# Side-chain requirements of a minibinder for a bacterial isochorismatase-like protein

A loop aspartate is the only acidic residue at the site considered here, which spans helical and loop segments of a bacterial isochorismatase-like domain-containing protein. The binder is a helical miniprotein of 78 residues.

Target sequence: MKPDKTAIVLIEYQNDFVSEGGAQHEAVRDVMRATNMLANSVALLDGARQAGLTILHVPISFAEGYPELSTRPYGILAGVIAARAFRRGSWGAQIADAMAPIDGEIVVEGKRGLDCFASTNIDFILRQHGITHLAIAGFLTNCCVESTMRSAYERGYHVATLIDCCATIGEEEQRVAITKDFPMFSLPMTGREFLAQFG

Starting binder sequence: SEKKELEYQKKKKKKIKKGFKKRGLPPNKDLKKLEKVIKALEKSYDSGNYDEDLANEARILIALVEVYLRKYDKERRR

Here is the predicted structure of the unmutated complex.
């Protein structure tokens, strides 16, 4: 595996999901604990740094009052509004310290929806860096992670999904996504299995 | 393997402790807790009852302490 053609995509490792007091933390806490997701993700990030991979952090955020979204919101984005989650400038929208970017890592801006590709310049960045292989991790397993996986697959990237570095709101939702959806559009593996390819 | 994880944790702690001494910093609360957690992790490994929760906690504490040192360095240079 060529590290200079490989990127990890770290979706929404923000305080609102990760940290006690975050607007969405209680929704994901049980799956995070059951899977050891945060510790696994910390190990993934450390290993990716040592391997020289391209590292993209992809936080989501919204201006006050959520003007970027439909005036008649429904589904998961209505839930984001109701929870007052990911407000630009809030502690909740900041990337959690345990997963904090360092110099040389990329923070992709513009994520307003579920798919990392839809509202950002991530595809341009990936092309500029000659990236052909993606490993995807973060929140929510069956939502933003899955949407991004499907888009990356359709765009021709080689896609790995890091099954122990993803979390969603329920263990059944987690299991179904990982066992039924992920294999259709990616090579599911653990963060450890992924890193072993570099070394 | 549990043995490789324990040795990784101990190596990281050693490097972090050197980092505090090099900067003239006393241990912060997270480093103090990291030392206790790694000691307990080693004990659980040696007893044949490896405690994965302690290993997970140590990984997170290592990340937090490394962020603390990076923030300290950034503030002193600016």
């Amino acid at each position: 595996m060529k590290p200079d053609k490989t990127a990890i995509v770290l979706i929404e490792y923000q305080n609102d999901f990760v940290s006690e007091g975050g607007a969405q933390h209680e929704a994901v806490r049980d799956v995070m604990r059951a899977t050891n997701m945060l510790a696994n993700s910390v190990a993934l990030l450390d290993g990716a740094r040592q391997a020289g991979l391209t590292i993209l952090h992809v936080p989501i955020s919204f201006a006050e009052g959520y003007p970027e979204l439909s005036t008649r919101p429904y589904g998961i984005l209505a839930g984001v509004i109701a929870a007052r989650a990911f407000r630009r400038g809030s502690w909740g929208a900041q990337i959690a310290d345990a997963m904090a970017p360092i110099d040389g890592e990329i923070v992709v801006e513009g994520k307003r929806g579920l798919d990392c590709f839809a509202s950002t310049n991530i595809d341009f960045i990936l092309r500029q860096h000659g990236i052909t292989h993606l490993a995807i991790a973060g929140f929510l397993t069956n939502c933003c992670v899955e949407s991004t996986m499907r888009s990356a697959y359709e765009r021709g990237y080689h896609v790995a999904t890091l099954i122990d570095c993803c979390a969603t709101i329920g263990e059944e939702e987690q299991r179904v996504a990982i066992t039924k959806d992920f294999p259709m559009f990616s090579l599911p593996m653990t963060g450890r299995e992924f890193l072993a390819q570099f070394g | 393997s549990e043995k490789k994880e324990l040795e990784y944790q101990k190596k990281k702690k050693k490097k972090i402790k050197k980092g505090f001494k090099k900067r003239g910093l006393p241990p912060n609360k997270d480093l103090k807790k990291l030392e206790k957690v790694i000691k307990a992790l080693e004990k659980s490994y040696d007893s044949g009852n490896y405690d994965e929760d302690l290993a997970n906690e140590a990984r997170i504490l290592i990340a937090l302490v490394e962020v603390y040192l990076r923030k300290y360095d950034k503030e002193r240079r600016r």

Every structure described, and every gain, loss or lack of change, is a computational estimate rather than a measurement. Each step makes one or two replacements in the binder and is compared with the baseline, the best design up to that point. The starting design has no reliably predicted position on the target.

## 1. K12H and V67R

The first step places histidine at position 12 in the binder's first helix and arginine at position 67 in its third. Neither old residue has contacts that can be assigned. If the pair goes ahead, the baseline is predicted to remain the better binder. The variant also lacks a dependable placement, so contacts cannot explain the decline, and both replacements are dropped.

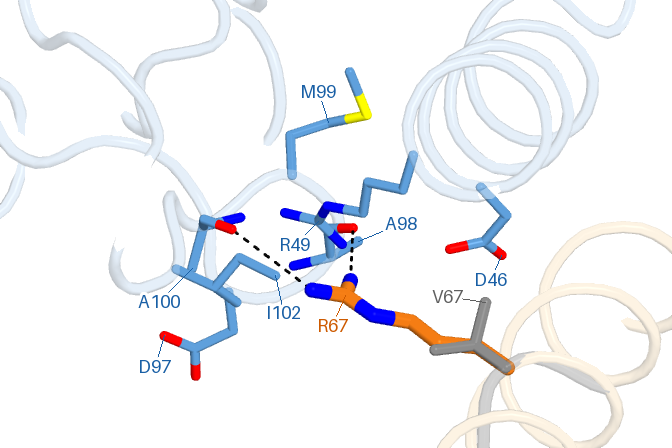
V67R near target D46, R49, D97 and I102, with the old binder laid onto the new pose, the old side chain gray, the new one orange and target residues blue. Dashes in these pictures mark polar contacts in a single prediction; only those that persist from model to model count as bonds in the text.

## 2. R59S

Binder R59, a third-helix residue with no assignable partner, becomes a small, polar serine. With R59S in place, the target is predicted to be engaged worse than by the baseline. No trustworthy interface emerges, which suggests that simply removing the long, charged side chain is not enough. Arginine stays.

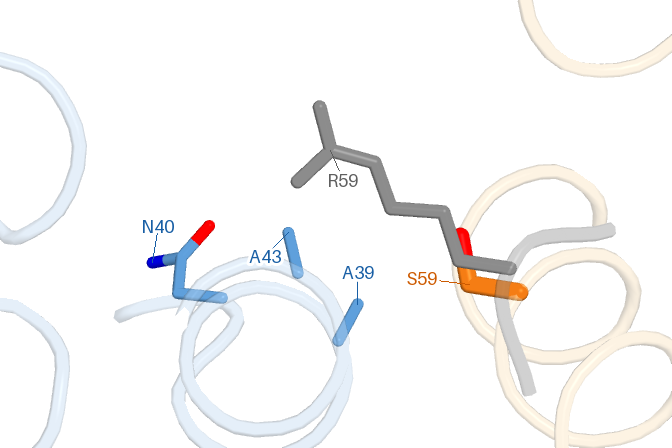
R59S beside target A39, N40 and A43.

## 3. R59I

The same arginine, still without defined contacts, becomes isoleucine. Should the binder carry R59I, its predicted affinity for the target will rise. The complex now takes a credible arrangement, with I59 resting against target V42. Since serine does not help here, the gain probably comes from setting a hydrophobic side chain against the nonpolar face of a target helix. R59I enters the baseline.

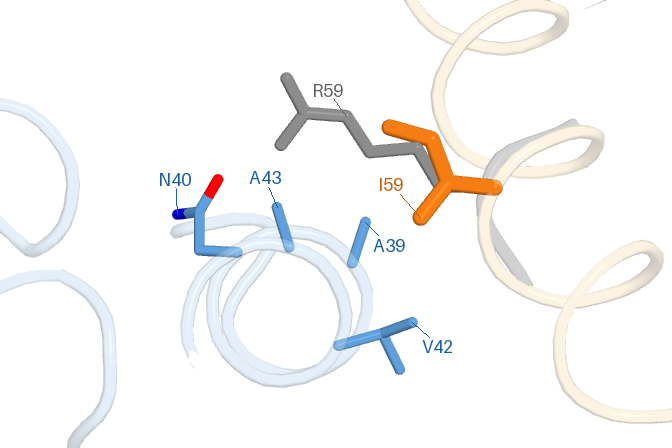
R59I beside target A39, N40, V42 and A43.

## 4. I60V and L64R

This step shortens binder I60, which lies against target L38 and A39, and puts arginine in place of L64, which meets the target loop at D97 and A98. The pair is likely a major setback. The model no longer places the binder reliably, even though arginine could in principle pair with D97. Lost packing at position 60 or a poor fit at 64 could be responsible, and neither replacement is kept.

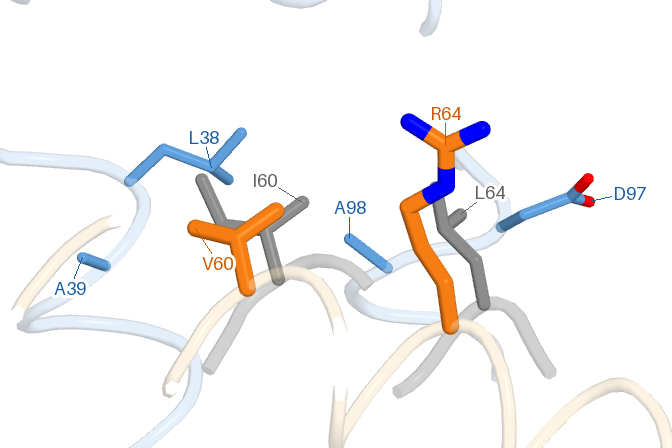
I60V and L64R with target L38, A39, D97 and A98.

## 5. N56L

Binder N56, in the third helix, hydrogen-bonds to target N36 and lies against both N36 and A39. Its replacement, leucine, is similar in size but nonpolar. If N56L goes ahead, the baseline is expected to be by far the better binder. The variant has no well-defined binding mode, plausibly because leucine cannot supply the amide's hydrogen bond. Asparagine is retained.

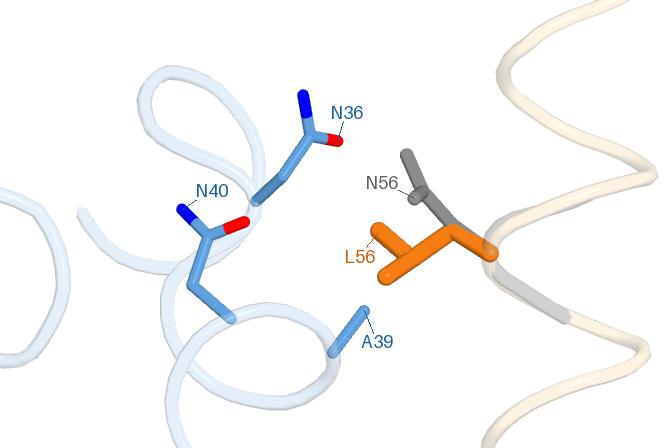
N56L near target N36, A39 and N40, with the variant laid onto the earlier pose.

## 6. L64S

Serine replaces binder L64, the leucine that touches target D97 and A98. With L64S in place, modelled engagement of the target is far worse than the baseline's. The binder's position becomes uncertain, and the variant is set aside. One reading is that, with the neighbouring side chains as they stand, shortening leucine removes contact that nothing else makes up.

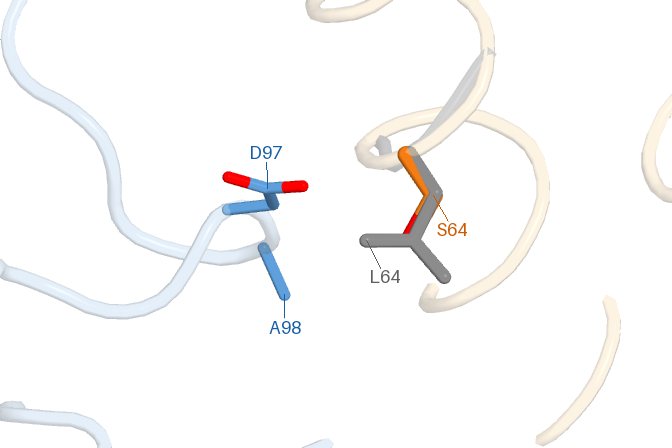
L64S beside target D97 and A98.

## 7. I60F and V67H

Two rings enter the third helix: phenylalanine for I60, which contacts target L38 and A39, and histidine for V67, which contacts target D97. Should the binder carry both, its computed affinity will fall sharply. No convincing complex remains. Either ring may be too bulky for a closely fitting helix face, although their effects cannot be separated. The baseline is unchanged.

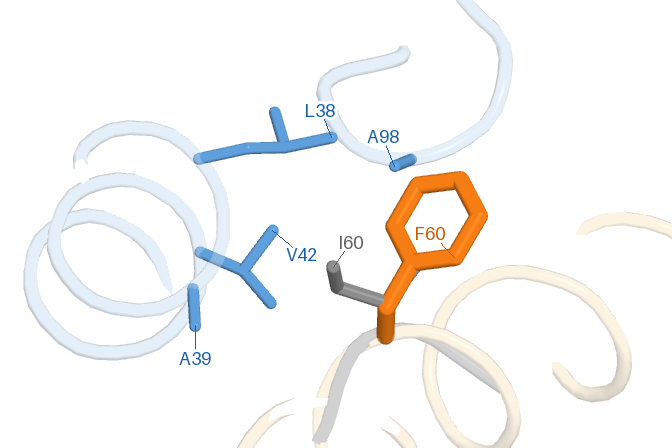
I60F near target L38, A39, V42 and A98, with the variant laid onto the earlier pose.

## 8. L64F and K74T

Binder L64, against target D97 and A98, becomes phenylalanine, while K74, farther along the helix and without a lasting target contact, becomes threonine. The combination is likely a large step backward. The model cannot settle on an interface, and both replacements are discarded. Crowding of the loop by the ring is a reasonable suspicion, but threonine, a poorer helix former than lysine, may contribute.

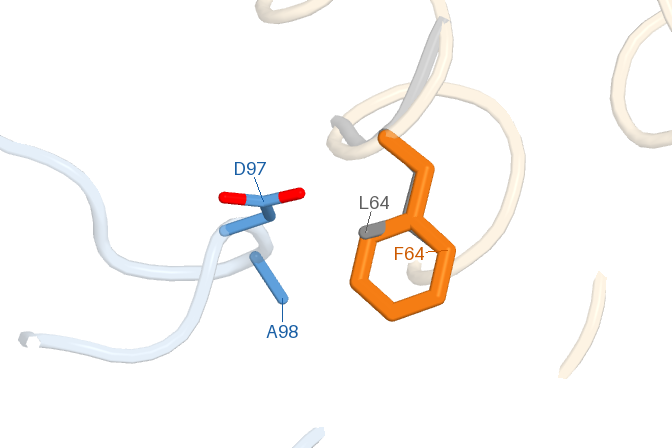
L64F near target D97 and A98, with the variant laid onto the earlier pose.

## 9. G19A and L64I

Alanine replaces G19, a first-helix residue with no regular target partner, and isoleucine replaces L64 opposite target D97 and A98. If these replacements go ahead, the baseline is predicted to be roughly matched as a binder. Binder A19 stays out of the interface, while I64 touches A98 but no longer D97. An aliphatic side chain of the same size thus appears acceptable here, but without a gain the pair is not carried forward.

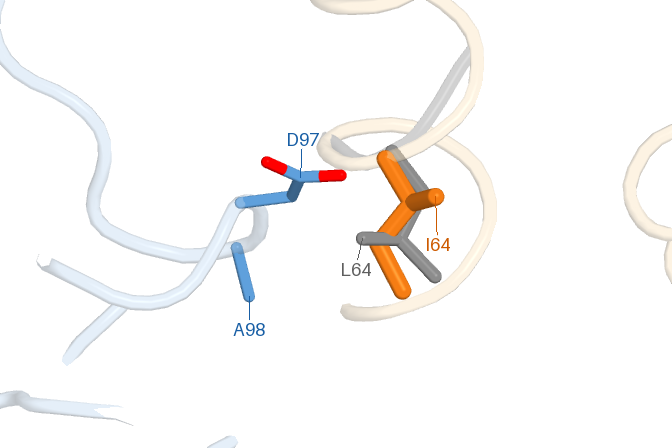
L64I beside target D97 and A98.

## 10. N56Y and L64G

Tyrosine replaces binder N56, the hydrogen-bond partner of target N36, and glycine removes the L64 side chain from beside target D97 and A98. With both in place, the target is expected to be engaged much less well than by the baseline. New contacts cannot be read with confidence. Tyrosine may be too large to reproduce the amide's bond, and glycine may both remove packing and loosen the helix. Neither is adopted.

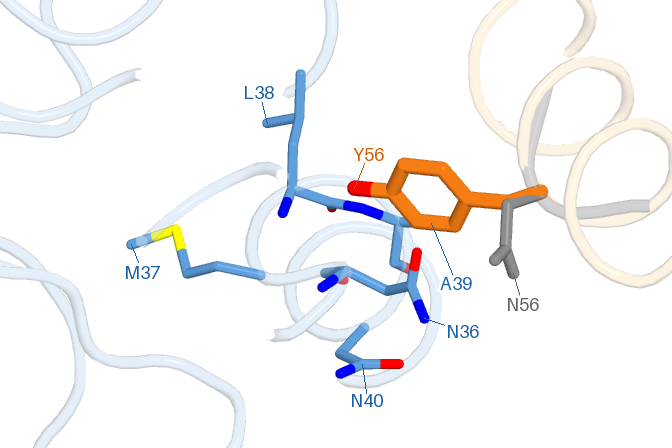
N56Y near target N36, L38, A39 and N40, with the variant laid onto the earlier pose.

## 11. I60R and V67I

Binder I60, seated on target L38 and A39, becomes arginine, and V67, against target D97, grows to isoleucine. Should the binder carry this pair, its predicted affinity will drop steeply. The defined binding mode is lost, and the baseline stands. A charge facing nonpolar residues is a plausible cause, as is extra bulk beside the loop.

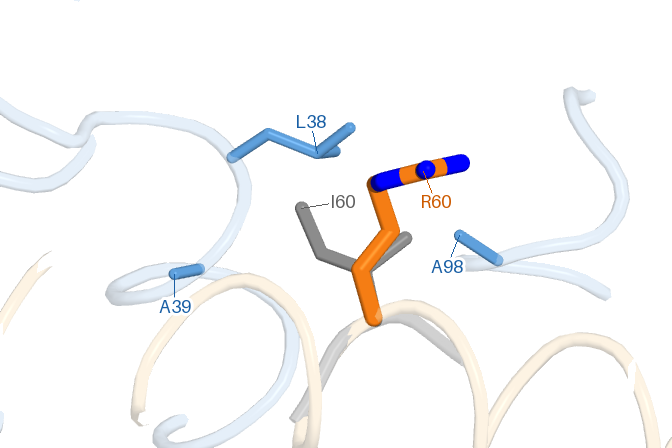
I60R near target L38, A39 and A98, with the variant laid onto the earlier pose.

## 12. L64S and V67A

Two binder residues facing the loop shrink together: L64, which contacts target D97 and A98, becomes serine, and V67, which contacts D97, becomes alanine. The pair is likely a large improvement. S64 only grazes D97 and A98, while A67 still rests on D97. Elsewhere, binder A63 gains contact with target V42, and binder Y8 loses a hydrogen bond to target D46.

L64S alone is strongly unfavorable in step 6, so V67A makes the difference when serine occupies position 64. Whether it would help beside leucine is untested. The new A63 contact suggests that the two smaller side chains let the helix settle more closely against the target. Both join the baseline.

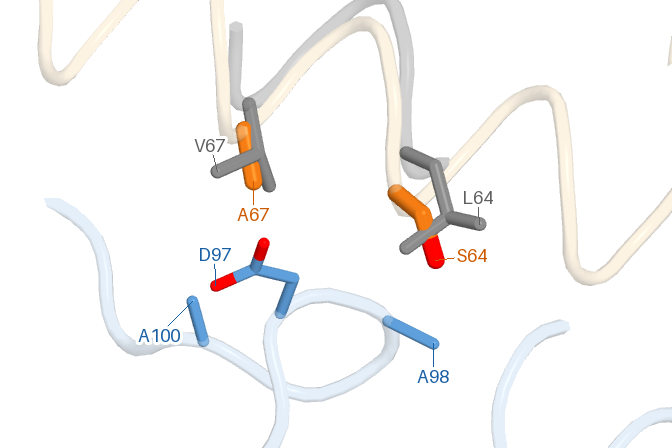
V67A and L64S with target D97, A98 and A100.

## 13. D46N and Y72I

The binder's own D46, in its second helix, becomes asparagine, and Y72, in its third, becomes isoleucine. Neither old residue touches the target consistently. If the replacements go ahead, predicted binding will be about level with the baseline's. The new residues also lie outside the interface, which probably explains the lack of effect, and they are not retained.

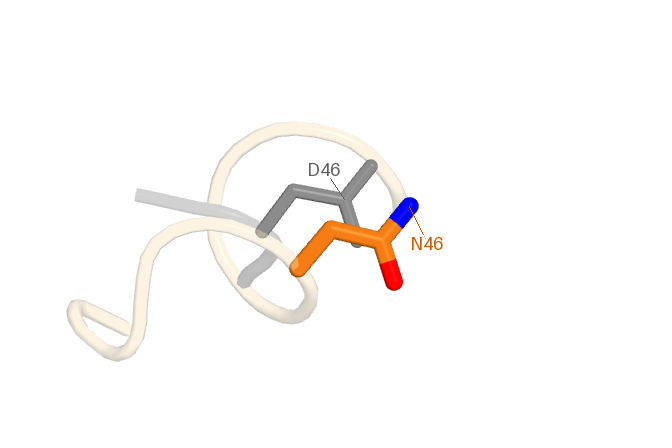
Binder replacement D46N, with no target residue close enough to be drawn.

## 14. N49D and Y68Q

Aspartate replaces N49 in a binder loop, and glutamine replaces Y68 in the third helix. Neither original side chain has a persistent target contact. With the pair in place, the target is predicted to be engaged better than by the baseline. Q68 forms a hydrogen bond to target D97, whereas binder D49 finds no partner on the target. An amide donor suits a carboxylate, making the new bond a plausible explanation, although neither replacement is tested alone. Both are carried forward.

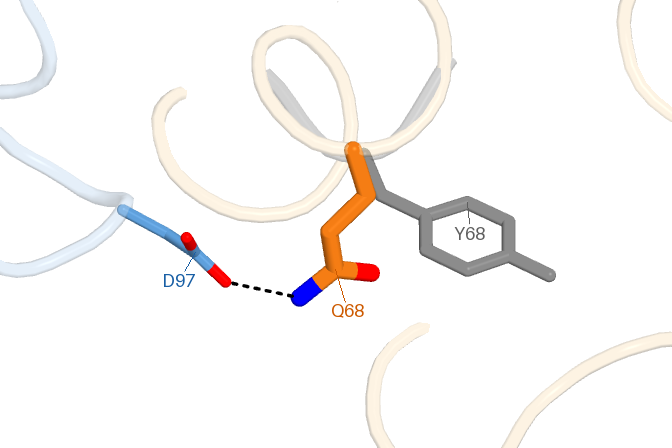
Y68Q beside target D97.

## 15. S64Y

Binder S64, in only glancing contact with target D97 and A98, becomes tyrosine. Should the binder carry S64Y, its modelled affinity will fall a long way. The variant cannot be positioned reliably, and serine stays. The result fits the idea that the helix leaves too little room beside the loop for an aromatic ring.

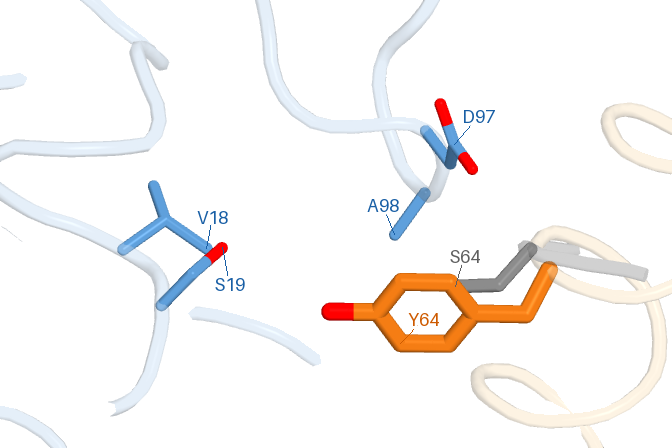
S64Y with target V18, S19, D97 and A98.

## 16. N56G and I60L

Glycine replaces binder N56, which hydrogen-bonds to target N36 and touches A39, and leucine replaces I60 against target L38 and A39. The pair is likely a severe setback. No dependable interface remains, and the variant is dropped. Loss of the amide would agree with the other replacements at position 56, but altered branching at position 60 may also matter.

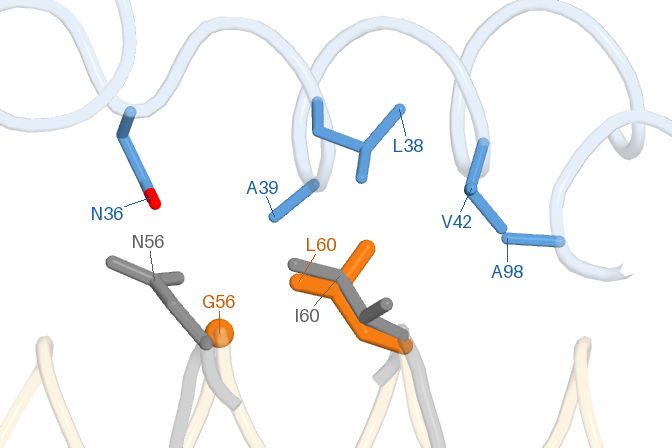
I60L and N56G with target N36, L38, A39, V42 and A98.

## The final design and the preferences of the site

The best design overall comes from step 14 and carries N49D, R59I, L64S, V67A and Y68Q. It is predicted to bind far better than the starting design, through a confidently modelled interface.

Final binder sequence: SEKKELEYQKKKKKKIKKGFKKRGLPPNKDLKKLEKVIKALEKSYDSGDYDEDLANEAIILIASVEAQLRKYDKERRR

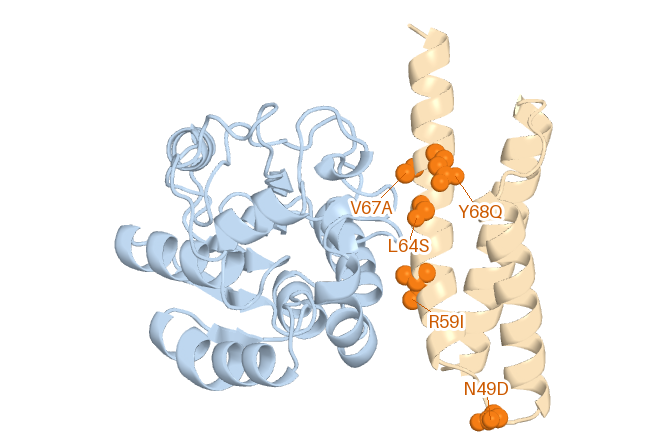
The final complex, with the target pale blue, the binder pale orange and the side chains that differ from the start as orange spheres.

The predictions favor a single helix face with a nonpolar centre and a hydrogen-bonding amide toward each end. In the centre, binder I59 covers target A39 and V42, I60 meets L38 and A39, and the small A63 fits against V42 and A98. At one end, binder N56 bonds to target N36. At the other, binder Q68 bonds to target D97, with A67 resting on the same aspartate. Binder R70 lies against target I102 but also near the like charge of target R49, a possible cost that no step examines.

Opposite the target loop, the predictions favor small side chains at positions 64 and 67 together, since serine at 64 fares poorly while valine remains at 67. Every variant with an aromatic ring or arginine at either position fares worse, as does every variant that gives up N56 or I60, although most of these carry a second replacement. The favored binder therefore keeps its isoleucines on the target helix, offers amides to N36 and D97, and avoids bulk beside D97 and A98.